# Editing a minibinder against holo-[acyl-carrier-protein] synthase

The target is bacterial holo-[acyl-carrier-protein] synthase.

Target sequence: MVTGIGVDIIEVARIKDGWEKYQDRFLDRLFTSEEVDYCLQRSSPEVHLAARFAAKEAVVKAFGTGLRGMKWTEIEVVNDQSGRPEIKLHNQAELLAKELEIREVLISLSHTKQQAIAYATALA

Starting minibinder: DDDDDDDDDKIEYFIIILLLMARGRFKLPPGGEIDDATIEKVAKAKPNSDDEDSYEKAEEAIEAQ

Computed backbone of the complex, before any changes:
């Protein structure tokens, strides 16, 4: 059963600006090292970083609680063996999902050079 | 170093501005950037990314004349 949905769209330039202004400390606040490594291997890393930020915000919207003590790095975008993006929840984000009886979070990502969009569905 | 602590706070405020923009609650002019003046306005509201109520105060601080 779907218990929540979220969508987020973000300008890639906003992520690029934060990265240029604050360097690794910006990335480390928002992304796991695995997410950063994946994105840096792409030809336009800022686009893929923006998509992951949009995904995390979409998940928070799907939970419907706001961040509520979760860290952004606790909502991790990972790729399965087929390369499809999935959500992995850690620590407080995992505990909150259990409290909300959310068993799975599905996502879909898309982007242009200028914008990234993510859609998230929370399933009980 | 004291500069590290200042950067952590500024990064938090920058992220709050990103969220306000993503939610349609703040807009930059075309080609504009999130500048230090905007970050300082948000800093005065002392928002916390964990506290949704503080986002409204950050929005009001940016828009204040």
């Amino acid at each position: 059963m779907v218990t929540g949905i979220g969508v987020d769209i973000i300008e890639v330039a906003r992520i690029k600006d934060g990265w240029e202004k604050y360097q690794d400390r910006f990335l480390d606040r928002l992304f796991t090292s695995e997410e950063v490594d994946y994105c840096l291997q792409r030809s336009s890393p800022e686009v893929h970083l923006a998509a992951r930020f949009a995904a995390k915000e979409a998940v928070v919207k799907a939970f419907g609680t706001g961040l509520r003590g979760m860290k952004w790095t606790e909502i991790e975008v990972v790729n399965d063996q087929s390369g499809r993006p999935e959500i992995k929840l850690h620590n407080q984000a995992e505990l909150l999902a259990k409290e909300l009886e959310i068993r799975e979070v599905l996502i879909s990502l898309s982007h242009t050079k200028q914008q990234a969009i993510a859609y998230a569905t929370a399933l009980a | 170093d004291d500069d590290d602590d200042d950067d952590d706070d500024k990064i938090e405020y920058f992220i709050i501005i990103l969220l306000l923009m993503a939610r349609g609650r703040f807009k930059l002019p075309p080609g504009g950037e999130i500048d230090d003046a905007t970050i300082e306005k948000v800093a005065k509201a002392k928002p916390n990314s964990d506290d949704e109520d503080s986002y409204e105060k950050a929005e009001e601080a940016i828009e204040a004349q």

Every structure and binding effect described here is predicted by a model, not measured.

## The first helix and the loop beyond it

The first mutant, L28Y/I34W, has weaker predicted binding than the starting design. Both positions lie in the loop after the binder's first helix, where L28 rests against target R14 and I34 just grazes it. With two large aromatic rings there, the model cannot place the binder reliably, perhaps for lack of room. The starting design remains the current lead.

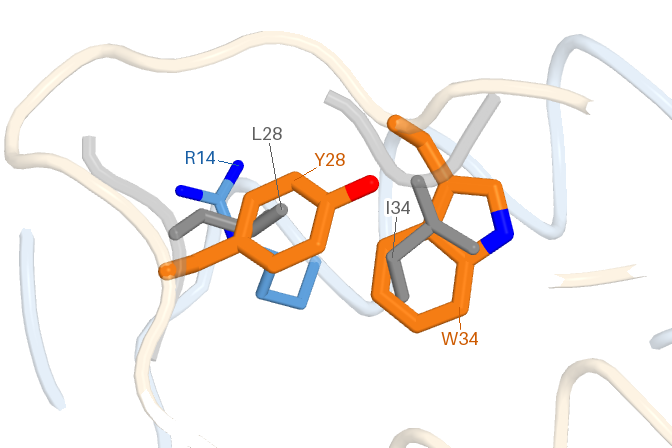
L28Y/I34W beside target R14, with old side chains in gray, new ones in orange and target residues in blue. Throughout, dashed lines are the polar contacts of just the one model drawn; the text goes by what most predictions agree on, which may be fewer bonds.

With A22Y/R23Y, computed binding goes down. In the first helix, A22 only skims target D8, I9 and K61, while R23 forms a salt bridge with target E57. Tyrosine cannot replace that charge pairing, a plausible cost, although the mutant's pose is too uncertain to confirm it.

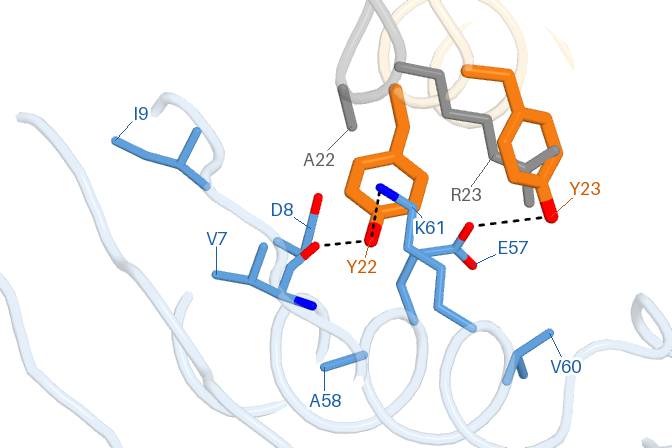
A22Y/R23Y near target D8, I9, E57 and K61.

D8N/I11Q is expected to be a far weaker binder. The binder's D8 pairs with target R25, and its I11 nestles among target Y22, R25, F26 and R29. The edits remove a charge and put a polar amide among aromatic rings and arginine stems. No dependable pose emerges, and either edit could be responsible.

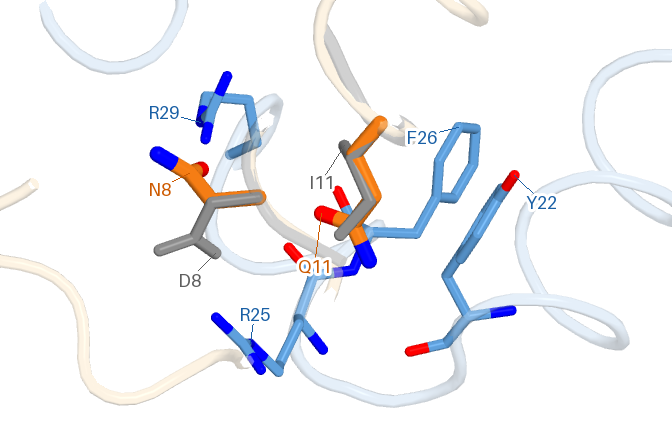
D8N/I11Q laid onto the current lead's pose, with target Y22, R25, F26 and R29.

L18V/A22Y underperforms in silico. From the first helix, L18 reaches target R14, F26 and F53, whereas the shorter valine keeps only R14. The new tyrosine lies along target I9, I10 and E11 and hydrogen bonds to the E11 backbone, while binder L28 slips off target R14. The added contacts apparently fail to make up for those lost.

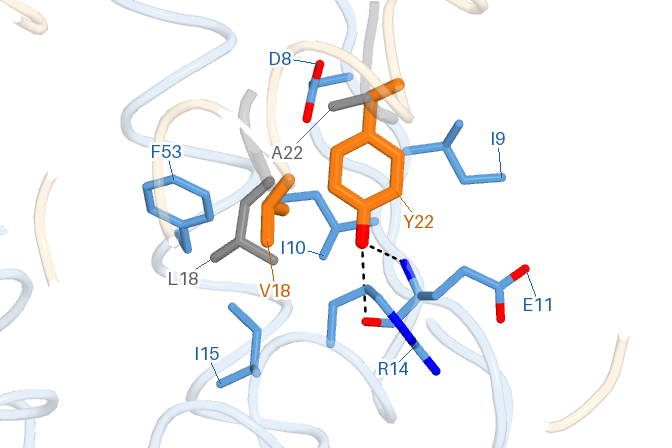
L18V/A22Y with target I9, I10, E11, R14 and F53.

Predicted binding is much weaker for F14K/A22Y. Binder F14, also in the first helix, lies across target D17, G18, Y22 and F26. Lysine replaces its broad, flat ring with a flexible charged chain, and the model finds no convincing arrangement. Losing the ring probably hurts, though the accompanying tyrosine may contribute.

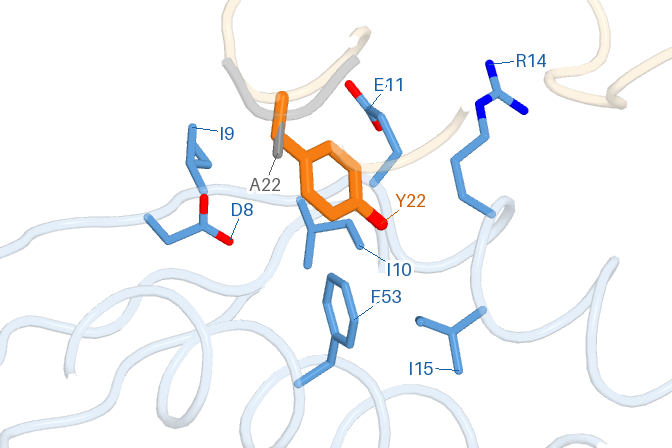
A22Y laid onto the current lead's pose, near target I9, I10, E11 and R14.

Computed binding drops sharply with D4Q/L18D. Near the binder's N-terminus, D4 holds target R25 through a salt bridge and a backbone hydrogen bond, and glutamine lacks the charge for that bridge. Aspartate at 18 would meanwhile face target F26 and F53, where burying a carboxylate should be costly. The mutant's placement is uncertain.

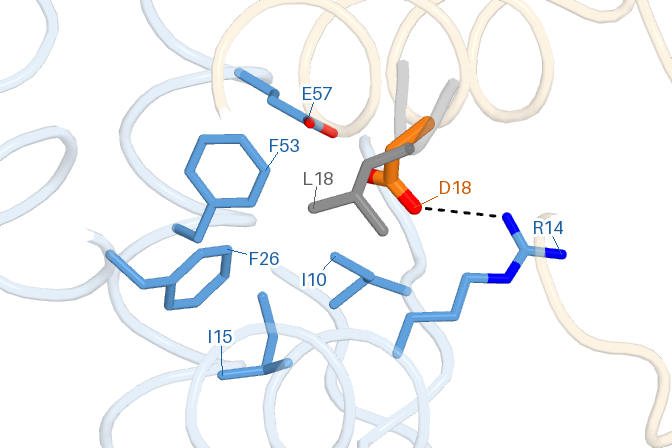
L18D among target R14, I15, F26 and F53.

F14A/L18R is far less likely to bind, by the model, and yields no trustworthy pose. Both original side chains touch target F26. Alanine strips away the ring at 14, and arginine brings a charge to 18, so the pair probably dismantles much of the hydrophobic center.

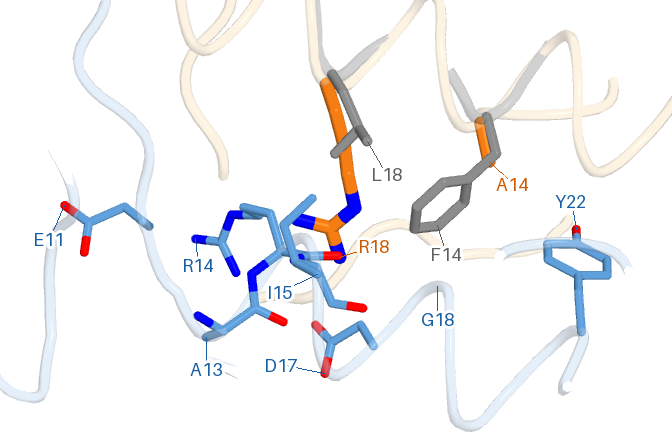
F14A/L18R laid onto the current lead's pose, with target R14, D17, G18 and Y22.

I15Y/R23N also underperforms in silico by a wide margin. Binder I15 fits against target R29 and L30, where tyrosine may be too bulky, and asparagine at 23 cannot keep the salt bridge to target E57. Without a reliable structure, both explanations remain guesses.

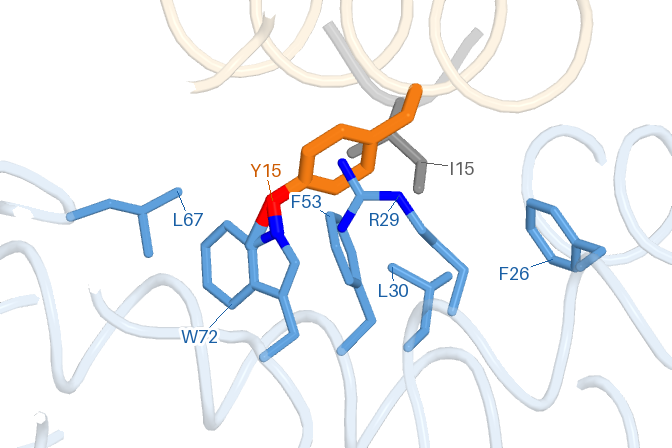
I15Y with target F26, R29, L30 and W72.

For L18M/E33K, computed binding goes up, and this mutant becomes the current lead. Methionine keeps leucine's contacts with target R14, F26 and F53 and adds target I15, suggesting that a long, flexible, nonpolar chain suits this pocket. In the loop, E33 hardly meets target D17, but lysine settles against it, replacing a like charge with an opposite one. Binder D50 also gains a hydrogen bond to the target's G69 backbone, while binder L28 loses its packing with R14. Either edit could supply the benefit.

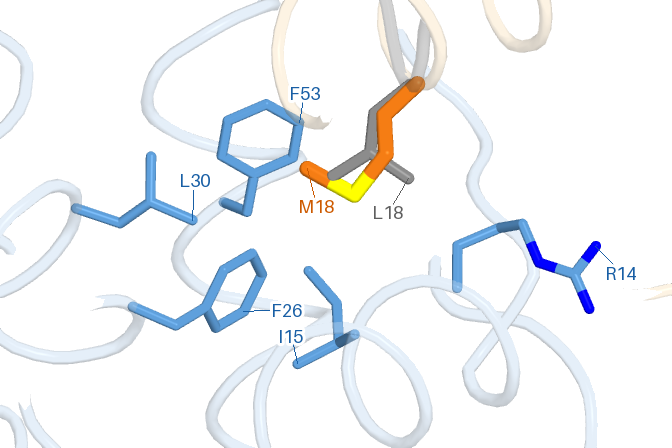
L18M among target R14, I15, F26 and F53.

M18T/L19Y has much weaker predicted binding than this new lead. Threonine is short and polar, unlikely to fill methionine's space. Next door, binder L19 sits against target F53, E57 and W72, where a tyrosine may not fit. The model no longer settles on a pose.

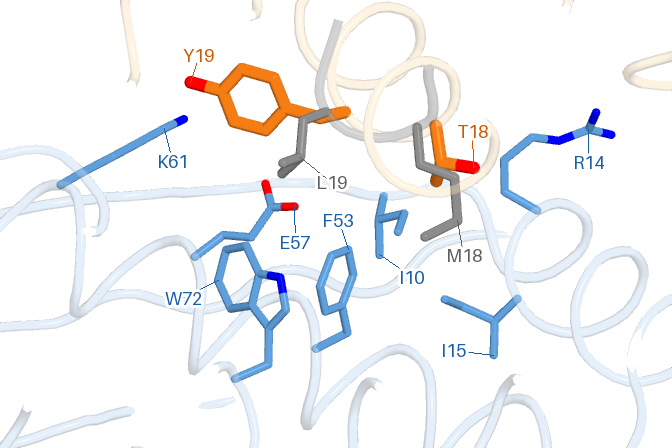
M18T/L19Y with target R14, F53, E57 and W72.

## The loops and the patch around target R25 and R29

G32L/D50L leaves computed binding essentially unchanged, and neither loop edit is kept. Position 32 hydrogen bonds to target R14 through its backbone, which leucine does too. At 50, the hydrogen bond to target G69 gives way to packing against the same residue. Neither contact seems to need the original residue.

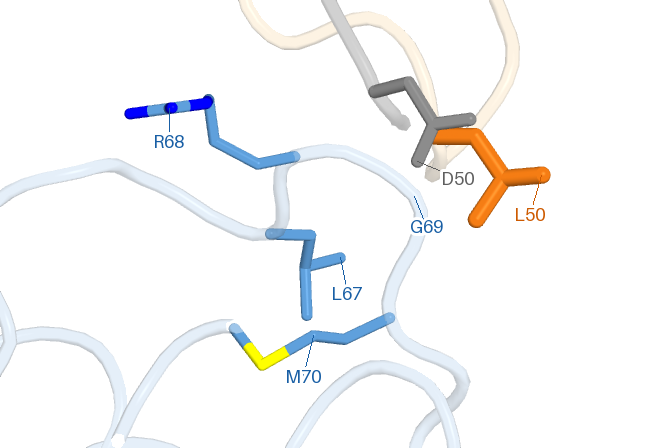
D50L beside target L67, R68, G69 and M70.

I11R/K33M is expected to be a much weaker binder. Arginine at 11 would put a positive charge where isoleucine lies against target R25 and R29, inviting repulsion. Methionine at 33 removes the charge next to target D17. No clear pose is available to help separate these effects.

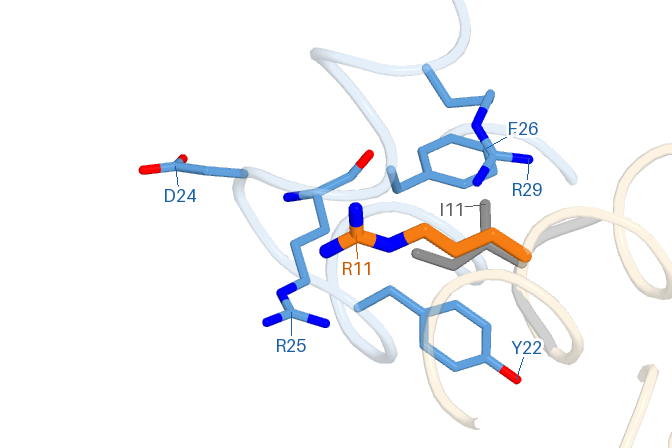
I11R laid onto the current lead's pose, with target Y22, R25, F26 and R29.

D8Q/M21Q performs about like the current lead in silico and is not carried forward. Glutamine at 8 trades the salt bridge with target R25 for hydrogen bonds to R29. Further along the helix, glutamine at 21 keeps methionine's packing against target R14 and adds a hydrogen bond. Binder M18 shifts from target F26 to I10, and binder L28 returns to R14. Gains and losses appear to balance.

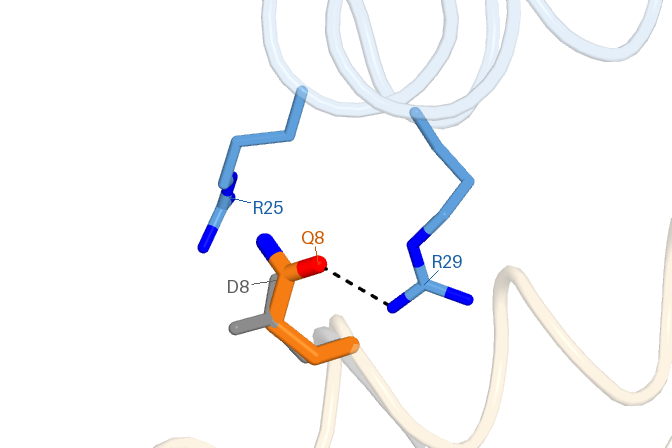
D8Q with target R25 and R29.

Predicted binding is stronger with D7V/S49E, which becomes the current lead. Valine, in the first helix, gives up a salt bridge to target R25 but still leans on it. In a loop, S49 only brushes target L67, whereas glutamate rests against it, forms a salt bridge with target R29 and hydrogen bonds to target W72. Binder I15 now touches W72 as well. The glutamate's reach and charge offer the likelier explanation, though neither edit is tested alone.

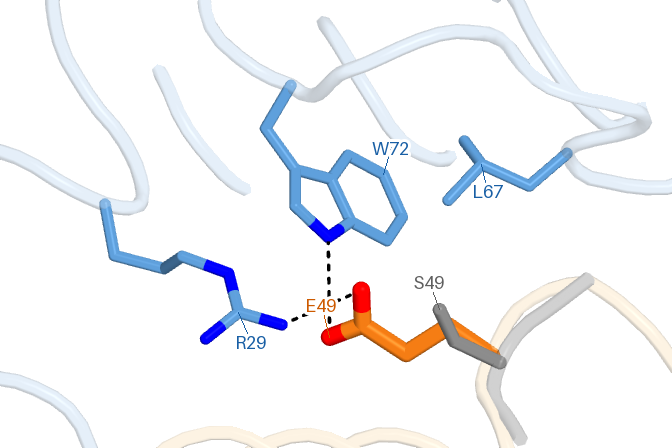
S49E with target R29, L67 and W72.

With I11T/A22Y, computed binding falls steeply. Threonine keeps target Y22 and F26 but loses R25 and R29. The tyrosine, reaching much further than alanine, meets target I10, R14 and F53 and hydrogen bonds to the E11 backbone. Neighbors shift too, with binder I15 losing target W72 and binder L19 losing target E57. Shrinking position 11 is a plausible cause, but every mutant carrying A22Y has also fallen behind.

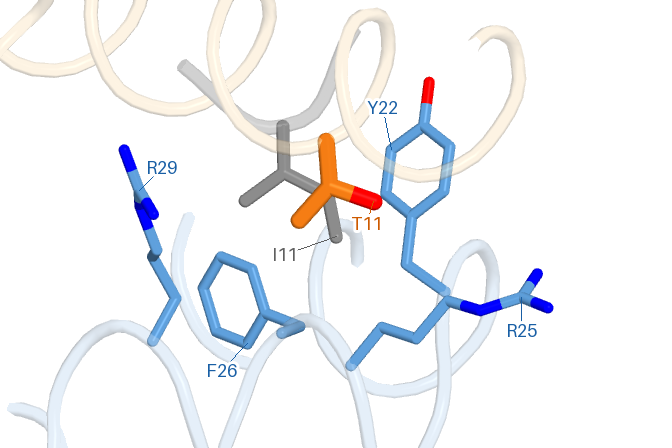
I11T among target Y22, R25, F26 and R29.

## The rim and the outer surface

N48K/E63N outperforms the current lead in silico and takes its place. Neither position, 48 in a loop or 63 in the third helix, touches the target consistently before or after. Elsewhere, binder I34 gains contact with target R14, while binder E49 leaves target L67 and binder D50 loses its hydrogen bond to target G69. These contacts do not explain the improvement.

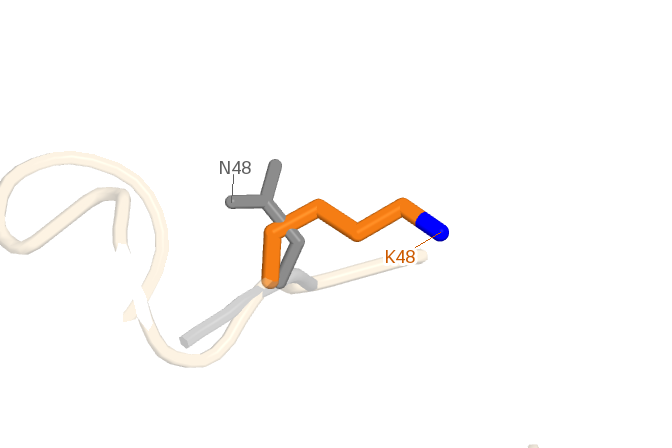
N48K, with no target residue close enough to be drawn.

E12T/L28P is less likely to bind, by the model. In the first helix, E12 lies against target R29 and forms a salt bridge with it, while threonine manages only a hydrogen bond. Proline at 28 loses leucine's faint touch on target R14 and may constrain the loop. Either could account for the decline.

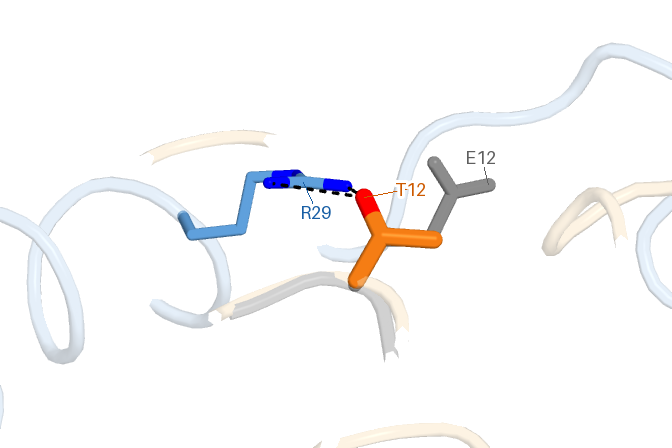
E12T beside target R29.

## What this target wants from a binder

The best design carries D7V/L18M/E33K/N48K/S49E/E63N. Its predicted binding is far stronger than that of the starting design, and the model is confident in its interface.

Final sequence: DDDDDDVDDKIEYFIIIMLLMARGRFKLPPGGKIDDATIEKVAKAKPKEDDEDSYEKAEEAINAQ

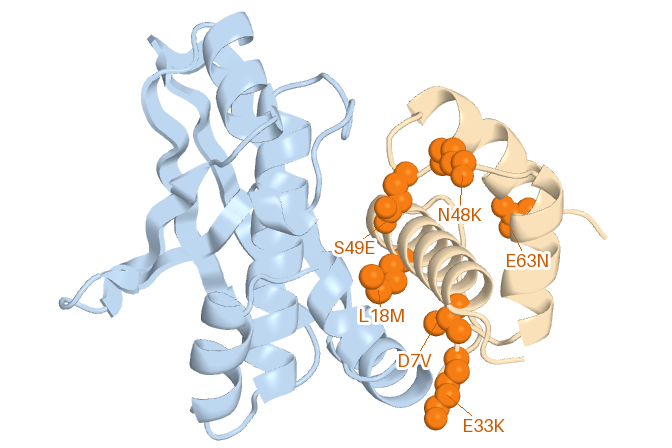
The final complex, with the target in pale blue, the binder in pale orange and side chains that differ from the start as orange spheres.

The predictions favor a helix with a nonpolar face built from I11, F14, I15, M18 and L19. That means a branched aliphatic chain at 11 spanning target Y22, R25, F26 and R29, and an aromatic ring at 14 over target G18 and Y22. Medium-sized aliphatic chains suit 15 and 19, and a long hydrophobic one at 18 reaches target I15, F26 and F53.

Around that face, the model prefers complementary charges: acidic D4, E12 and E49 for target R25 and R29, R23 for target E57, K33 near target D17, and D36 for target K21. Binder positions 8 and 21 appear to tolerate glutamine, and 32 and 50 leucine.

The predictions argue against polar or charged residues at 11, 14 and 18, shorter side chains there, and tyrosine at 15, 19, 22 or 23, even where it adds contacts. Because every mutant pairs two edits, these preferences for single positions remain inferences.